User: The target is Phage Tail Protein X from Moraxellaceae.

Target sequence: MTDTRQVTSKQGDTLDMICQRYFGYTAAITEQVMSLNPHLRNIAVLASGVSITLPIAPPVQTLPIIALWD

Starting minibinder: SKKEKIYKKMVKKFLKKNRKKILKNVDKLVGDKKLSEKEKDKIVNRIGFHKQKILYLELKKANGGKLSKEELKNLSIARVALFKIIQERIKKLQ

Here is the predicted structure of the unmutated complex.
């Protein structure tokens, strides 16, 4: 069972900003969050009040972190 | 800074070394659809441009650098741009 939480965006947030805020890093985790929120994957800058699903305790993955094609 | 110059060189070298791999991934996405060499080169350059940005910023963070709000925004813009390139090609194959 994968535990998740819901958080709310502020005006001008991006998923990387949200991941940095809640986890303290972005590598690998932002891609996981994009997968958990498929409706947000083509939206760079979010309006205020958008609900984002975050994993509670995700495993940290190593480089390379940009394996969208790999 | 000296660290920034090193990261940029590493990213540039990485992209040059992996150009063939990026092209193979583009060929897999397009399948048997025939593209000109100019069209393939355009797609490879677009992908490489955004991958370069992401890799540079993540390497900067991994080595103790702090990203500004603008740099975090640029990281997200580059990730979305890569997704849009893939999504655009999937739509054209339909």
């Amino acid at each position: 069972m994968t535990d998740t939480r819901q958080v709310t965006s502020k005006q001008g947030d991006t998923l990387d900003m949200i991941c940095q805020r809640y986890f303290g890093y972005t590598a690998a985790i932002t891609e996981q969050v994009m997968s958990l929120n498929p409706h947000l994957r083509n939206i760079a800058v979010l309006a205020s009040g958008v609900s984002i699903t975050l994993p509670i305790a995700p495993p940290v993955q190593t480089l390379p972190i940009i394996a969208l094609w790999d | 800074s000296k660290k920034e110059k090193i990261y940029k060189k590493m990213v540039k070298k990485f992209l040059k070394k992996n150009r063939k791999k990026i092209l193979k991934n583009v060929d897999k996405l397009v399948g048997d659809k025939k593209l000109s060499e100019k069209e393939k080169d355009k797609i490879v350059n677009r992908i490489g441009f955004h991958k370069q940005k992401i890799l540079y910023l993540e390497l900067k963070k991994a080595n103790g650098g702090k990203l500004s709000k603008e740099e975090l925004k640029n990281l997200s813009i580059a990730r979305v741009a890569l997704f849009k390139i893939i999504q655009e090609r999937i739509k054209k194959l339909q």

Advisor: All structures here are computed, and each outcome comes from comparing modelled interfaces rather than from measurement.

User: What does K51R do to the binder?

Advisor: Predicted binding is weaker. Lys51 grazes the target's Ile66, while arginine finds no steady partner. The pose shifts: binder Leu59 gains the target's Ile65, but Asn25, Leu29 and Ile47 leave its Trp69. The starting design remains the template, the best so far.

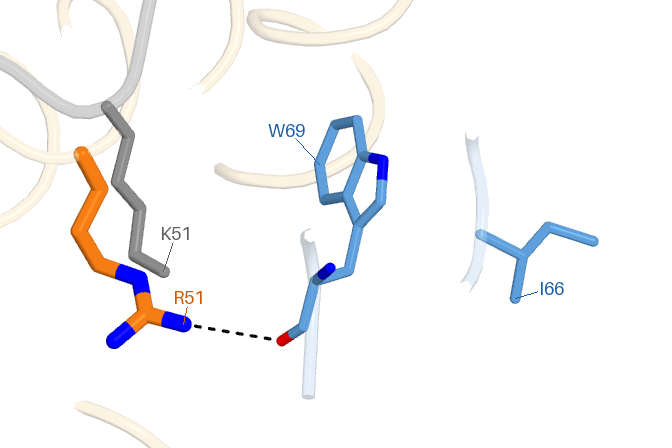
K51R near the target's Ile66 and Trp69, with the old side chain gray, the new one orange and target residues blue. Dashes in these pictures mark polar contacts in a single prediction; only those that persist from model to model count as bonds in the text.

User: What about I77N?

Advisor: It ranks far worse. Ile77, in the binder's third helix, only brushes the target's Ala44, yet with asparagine the complex cannot be modelled reliably. So light a contact hardly explains that; a hydrophobic side chain may help organize the binder here.

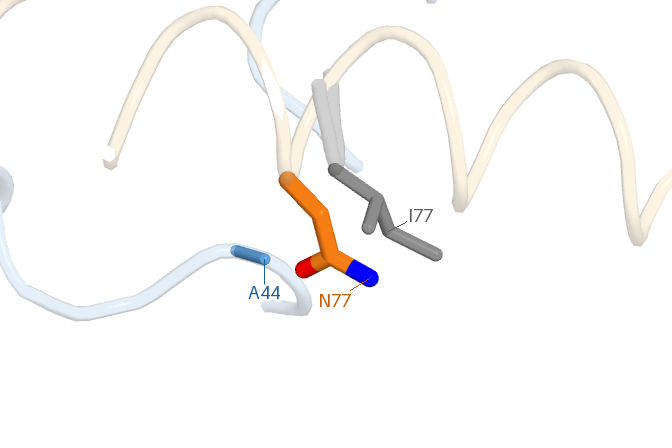
I77N beside the target's Ala44.

User: And I47N, F83L and I86L together?

Advisor: They are predicted to weaken binding. In the template, Ile47 rests on the target's Trp69, Phe83 on its Arg41 and Asn42, and Ile86 on its Leu68 and Trp69. The variant's placement is uncertain, and no single mutation can be blamed.

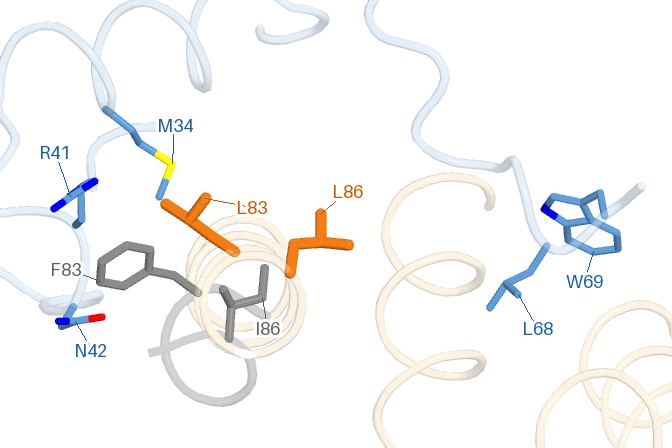
F83L and I86L with the target's Met34, Arg41, Asn42, Leu68 and Trp69.

User: How do I47L, K73L and F83E fare?

Advisor: Predicted binding is much weaker, with no dependable pose. Lys73 had lain against the target's Thr14 and Val45. Glutamate at 83 could in principle pair with the target's Arg41, but it gives up a broad aromatic surface, which may be part of the cost.

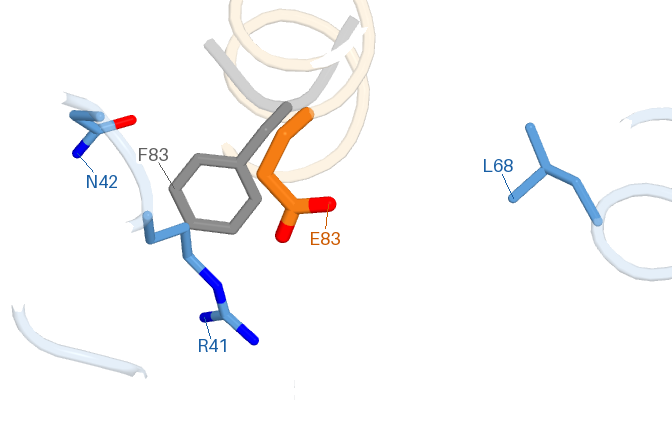
F83E near the target's Arg41, Asn42 and Leu68.

User: What happens with E58N, K73Y and F83Y?

Advisor: The design ranks far worse and has no clear placement. Glu58 sits near the like-charged target Asp16, but also hydrogen-bonds to the target's Thr26 and touches its Ala27. Removing that charge and keeping a ring at 83 do not rescue this combination.

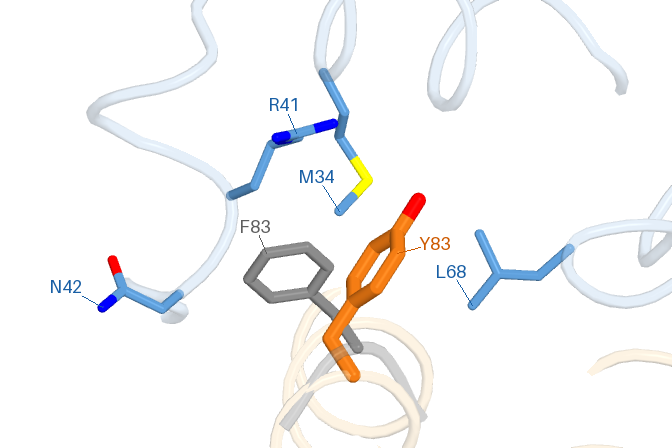
F83Y, laid onto the template's pose, with the target's Met34, Arg41, Asn42 and Leu68.

User: And E58W alone?

Advisor: It is predicted to weaken binding greatly, leaving the docking uncertain. Tryptophan probably fits poorly where glutamate meets the target's Thr26 and Ala27 loop, and it cannot accept a hydrogen bond as a carboxylate does.

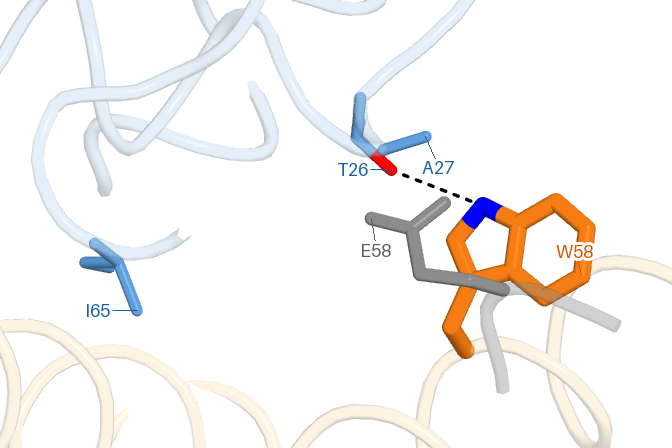
E58W near the target's Thr26, Ala27 and Ile65.

User: What does L55W do?

Advisor: Predicted binding is essentially unchanged, so the template stays. Leu55, in the binder's second helix, lies against the target's Ile66, whereas tryptophan makes no lasting contact. That contact seems dispensable here.

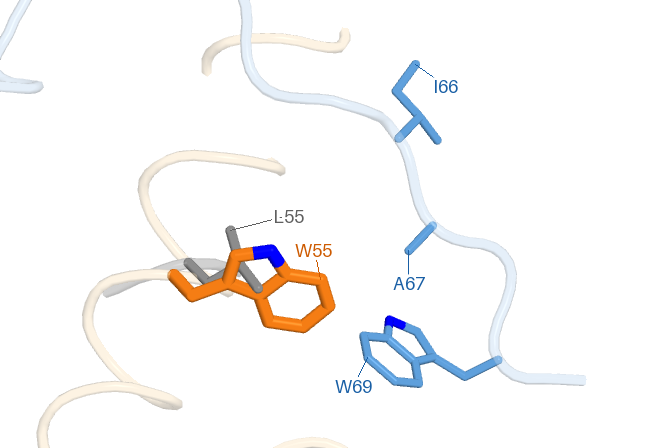
L55W with the target's Ile66, Ala67 and Trp69.

User: How about L55T, E58H and L59K?

Advisor: This set ranks worse, without a trustworthy pose. It makes two leucines polar, one against the target's Ile66 and one skimming its Leu63, and replaces the glutamate bonded to its Thr26. Their effects cannot be separated.

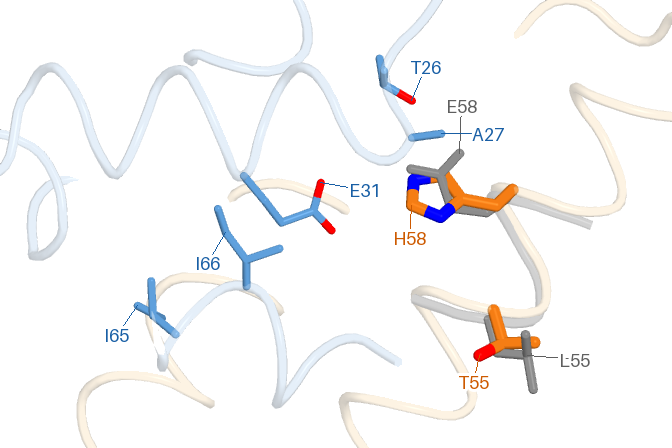
E58H and L55T with the target's Thr26, Ala27, Glu31, Ile65 and Ile66.

User: What does V11A do?

Advisor: Predicted binding is stronger, and this becomes the template. Neither valine nor alanine at this first-helix position steadily touches the target, and binder Asn25, Leu29 and Ile47 actually lose the target's Trp69. The contacts do not explain the gain; the binder's helices may settle differently.

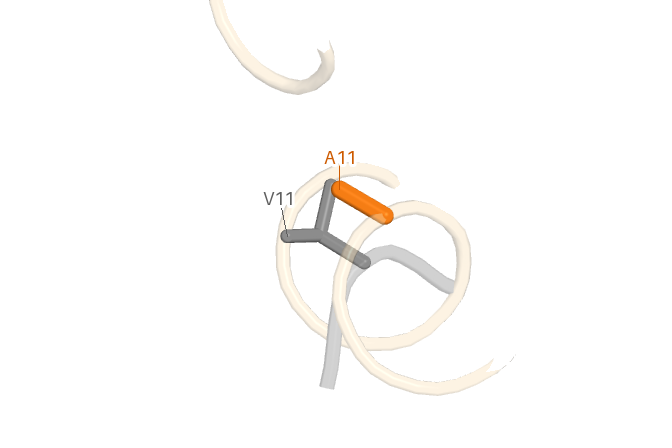
V11A, with no target residue close enough to draw.

User: And E58K, L72D and I77Y?

Advisor: They rank far worse, and the pose becomes unreliable. Lysine removes the carboxylate bonded to the target's Thr26, and tyrosine adds bulk near its Ala44. Aspartate puts a charge where Leu72 covers the target's Met17 and Gln20. Any of these could contribute.

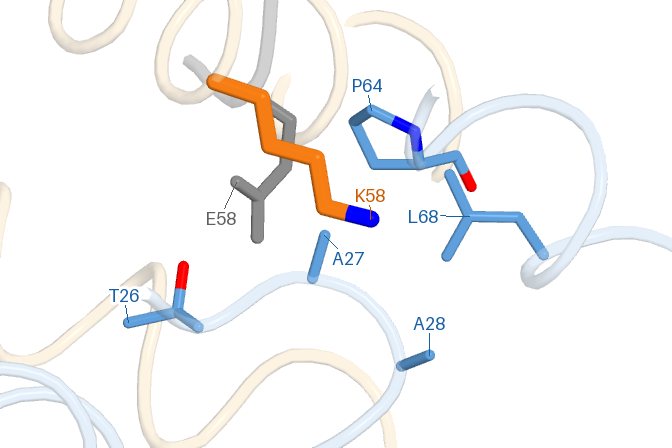
E58K, laid onto the template's pose, with the target's Thr26, Ala27, Ala28, Pro64 and Leu68.

User: What about L57F?

Advisor: Predicted binding is weaker. Neither side chain has a steady partner on the target, so the contacts offer no reason. The larger ring may disturb the binder's own packing.

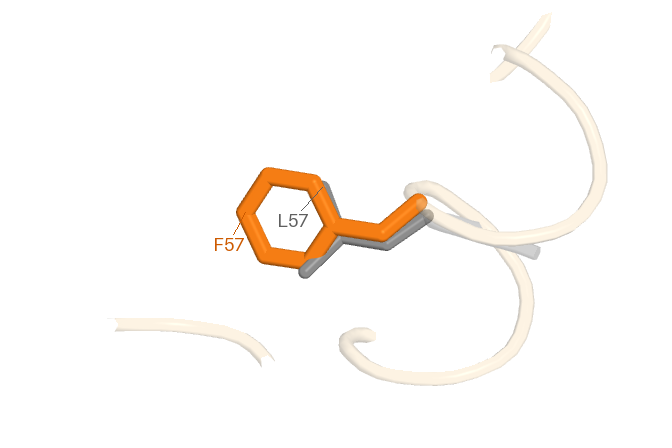
L57F, with no target residue close enough to draw.

User: How do E37K, R46D and G48S fare?

Advisor: Together they are predicted to strengthen binding, and all three enter the template. These second-helix positions make no steady target contact before or after, though binder Leu55 now reaches the target's Pro64. The benefit is presumably indirect and cannot be assigned to one mutation.

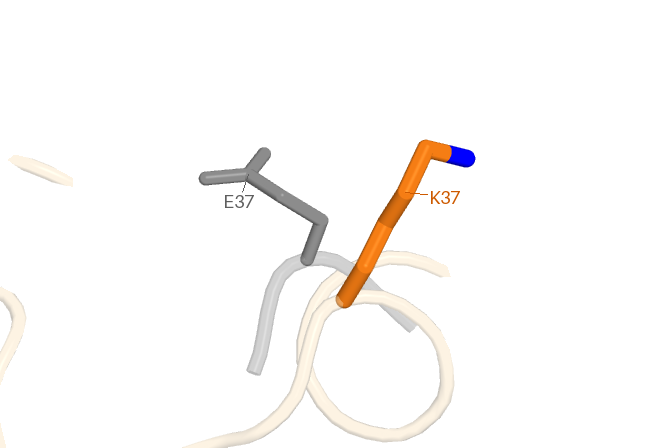
E37K, with no target residue close enough to draw.

User: What does F83L do by itself?

Advisor: It ranks worse. Leucine keeps the target's Arg41 but trades its Asn42 for Met34. Elsewhere, binder Lys21 loses the target's Trp69, and Leu55 and Glu58 lose its Pro64. The flat phenyl ring likely fits the Arg41 and Asn42 surface better than a branched chain.

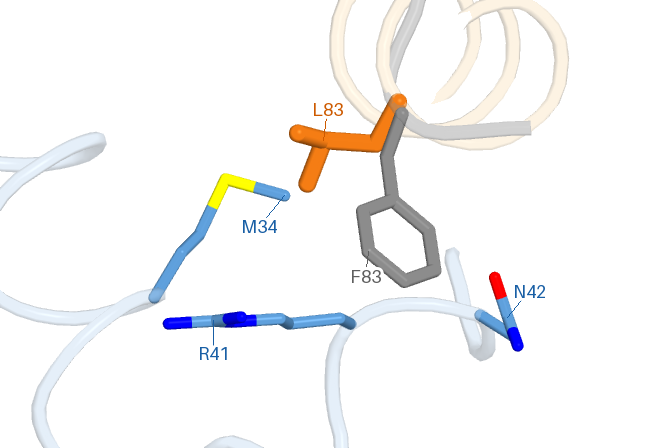
F83L with the target's Met34, Arg41 and Asn42.

User: And L72F, R79E and K84R?

Advisor: Predicted binding is far weaker, with no convincing placement. Arg79 forms salt bridges with the target's Asp16 and Glu31 and lies along its Thr30 and Met34, so glutamate would probably be repelled. That is the likeliest cause, but Leu72, on the target's Met17, and Lys84, just reaching its Asn42, change too.

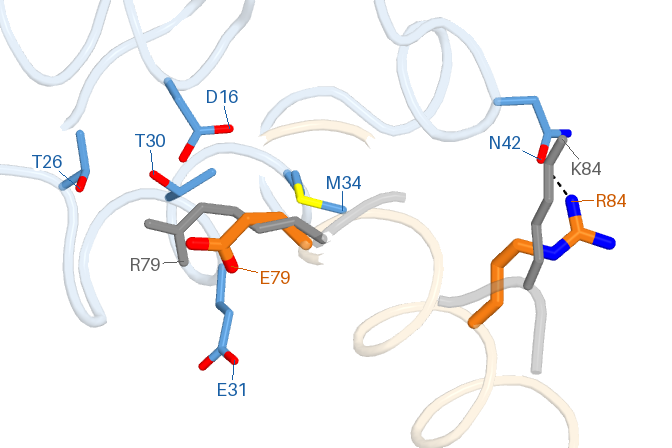
R79E and K84R with the target's Asp16, Thr26, Thr30, Glu31, Met34 and Asn42.

User: What does K51R do in the current template?

Advisor: It again ranks worse. Here Lys51 lies against the target's Leu68 and hydrogen-bonds to its backbone, while arginine merely grazes that residue. The wider guanidinium group seems less suited to this loop.

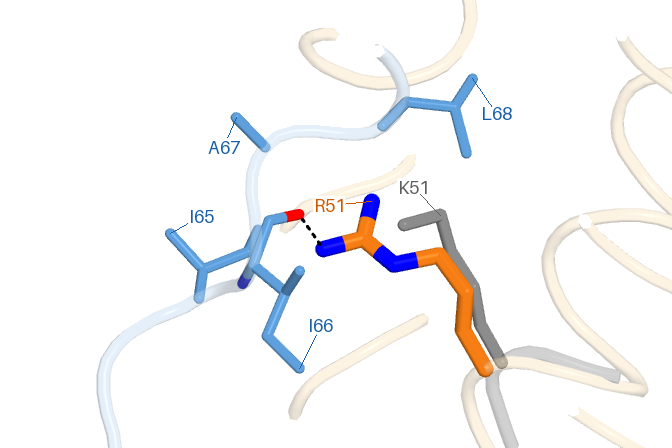
K51R near the target's Ile65, Ile66, Ala67 and Leu68.

User: How about K61E?

Advisor: Predicted binding is stronger, and the template takes this mutation. Lys61 hydrogen-bonds to the target's Gln20 and Thr26. Glutamate gives up Gln20, keeps Thr26, rests against Tyr25 and adds bonds to the backbone of Thr26 and Ala27. A carboxylate can accept bonds from backbone NH groups, as lysine cannot. That plausibly outweighs binder Phe14 losing the target's Ile65 and Trp69, and Asn18 losing Trp69.

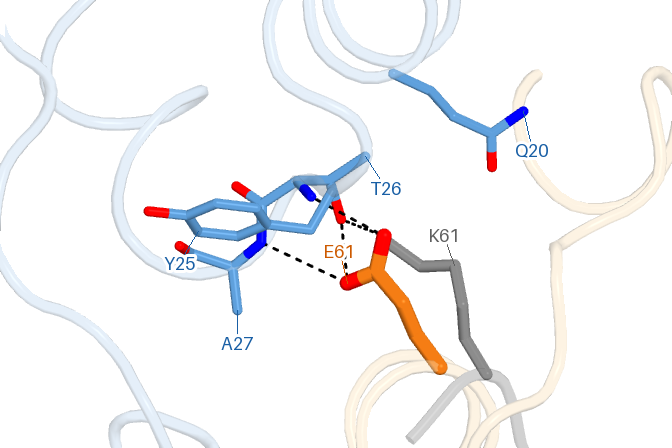
K61E with the target's Gln20, Tyr25, Thr26 and Ala27.

User: What happens with I22R, E61F and F83I?

Advisor: The design ranks far worse. Arg22 loses isoleucine's faint contact with the target's Trp69. Phe61 lies against the target's Gln20 and Tyr25 but makes none of glutamate's hydrogen bonds. Ile83, like leucine earlier, swaps the target's Asn42 for Met34. The latter two changes probably both cost something.

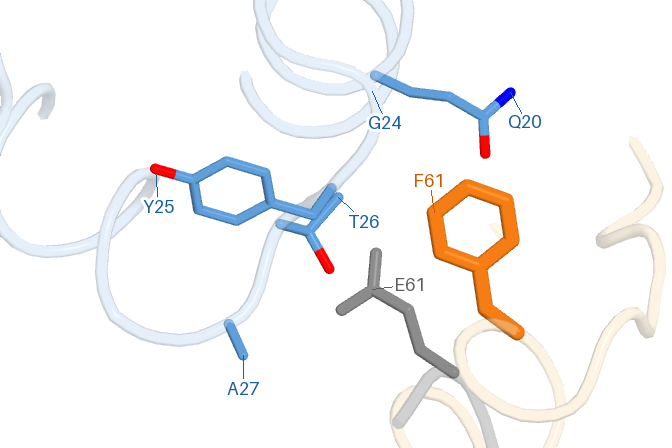
E61F with the target's Gln20, Gly24, Tyr25, Thr26 and Ala27.

User: And L72Y?

Advisor: It is predicted to weaken binding. Tyrosine covers the same target residues as leucine, Asp16, Met17 and Gln20, but its bulk appears to displace its neighbours. Binder Ser76 loses its hydrogen bond to the target's Thr14 and a backbone bond to Asp16, gaining Ala44 instead. Glu61 loses its bond to the target's Ala27 backbone.

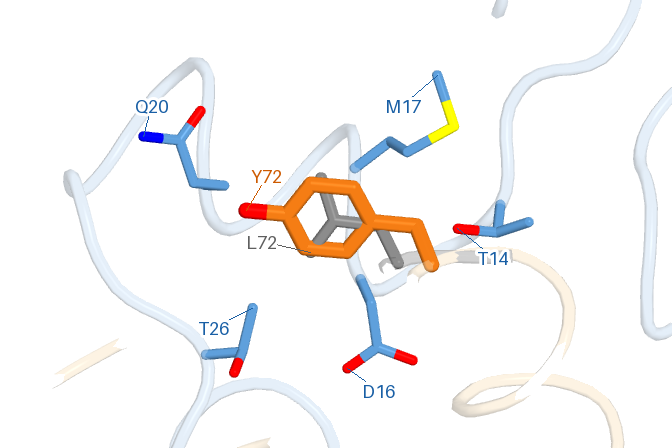
L72Y with the target's Thr14, Asp16, Met17, Gln20 and Thr26.

User: What does E88M do?

Advisor: It ranks about the same, so the template is kept. Neither glutamate nor methionine steadily engages the target from this position, which may explain the tolerance.

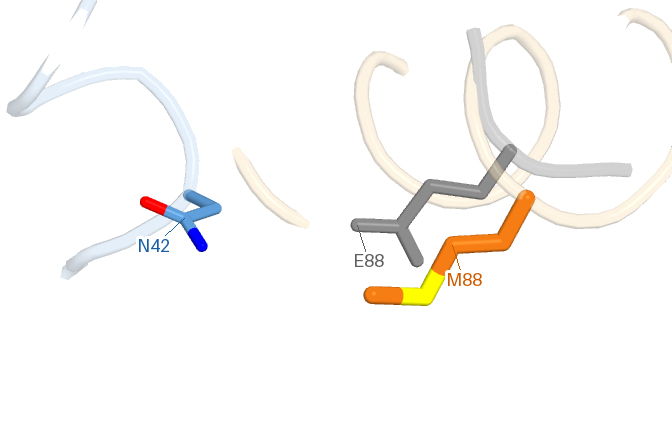
E88M near the target's Asn42.

User: Which design is best overall, and what does this target want?

Advisor: The best carries V11A, E37K, R46D, G48S and K61E. It ranks far better than the start, with a confidently predicted interface.

Final sequence: SKKEKIYKKMAKKFLKKNRKKILKNVDKLVGDKKLSKKEKDKIVNDISFHKQKILYLELKEANGGKLSKEELKNLSIARVALFKIIQERIKKLQ

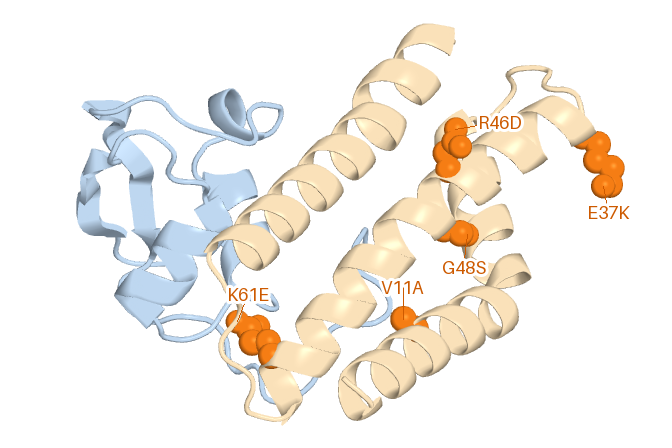
The final complex, with the target pale blue, the binder pale orange and the mutated side chains as orange spheres.

The predictions favor a third helix anchored around the target's Asp16. Binder Arg79 bridges the target's Asp16 and Glu31, and the small, polar Ser76 bonds to its Thr14 and Asp16, though neither was varied alone. Leucine is preferred at 72, over the target's Met17 and Gln20, and phenylalanine at 83, against its Arg41 and Asn42.

From the second helix, they favor glutamate at 61, bonding to the target's Thr26 and Ala27 backbone, with Glu58 retained nearby and lysine rather than arginine at 51. Hydrophobic binder residues at 14, 55, 59 and 86 meet the target's Pro64, Ile66 and Trp69, but contacts with this tail vary between designs and look less decisive.

The predictions disfavor large rings at 57, 58 and 72, asparagine at 77, leucine at 83 and, judging from a combined step, an acid at 79. Positions away from the interface deserve attention too, since several retained mutations make no steady target contact.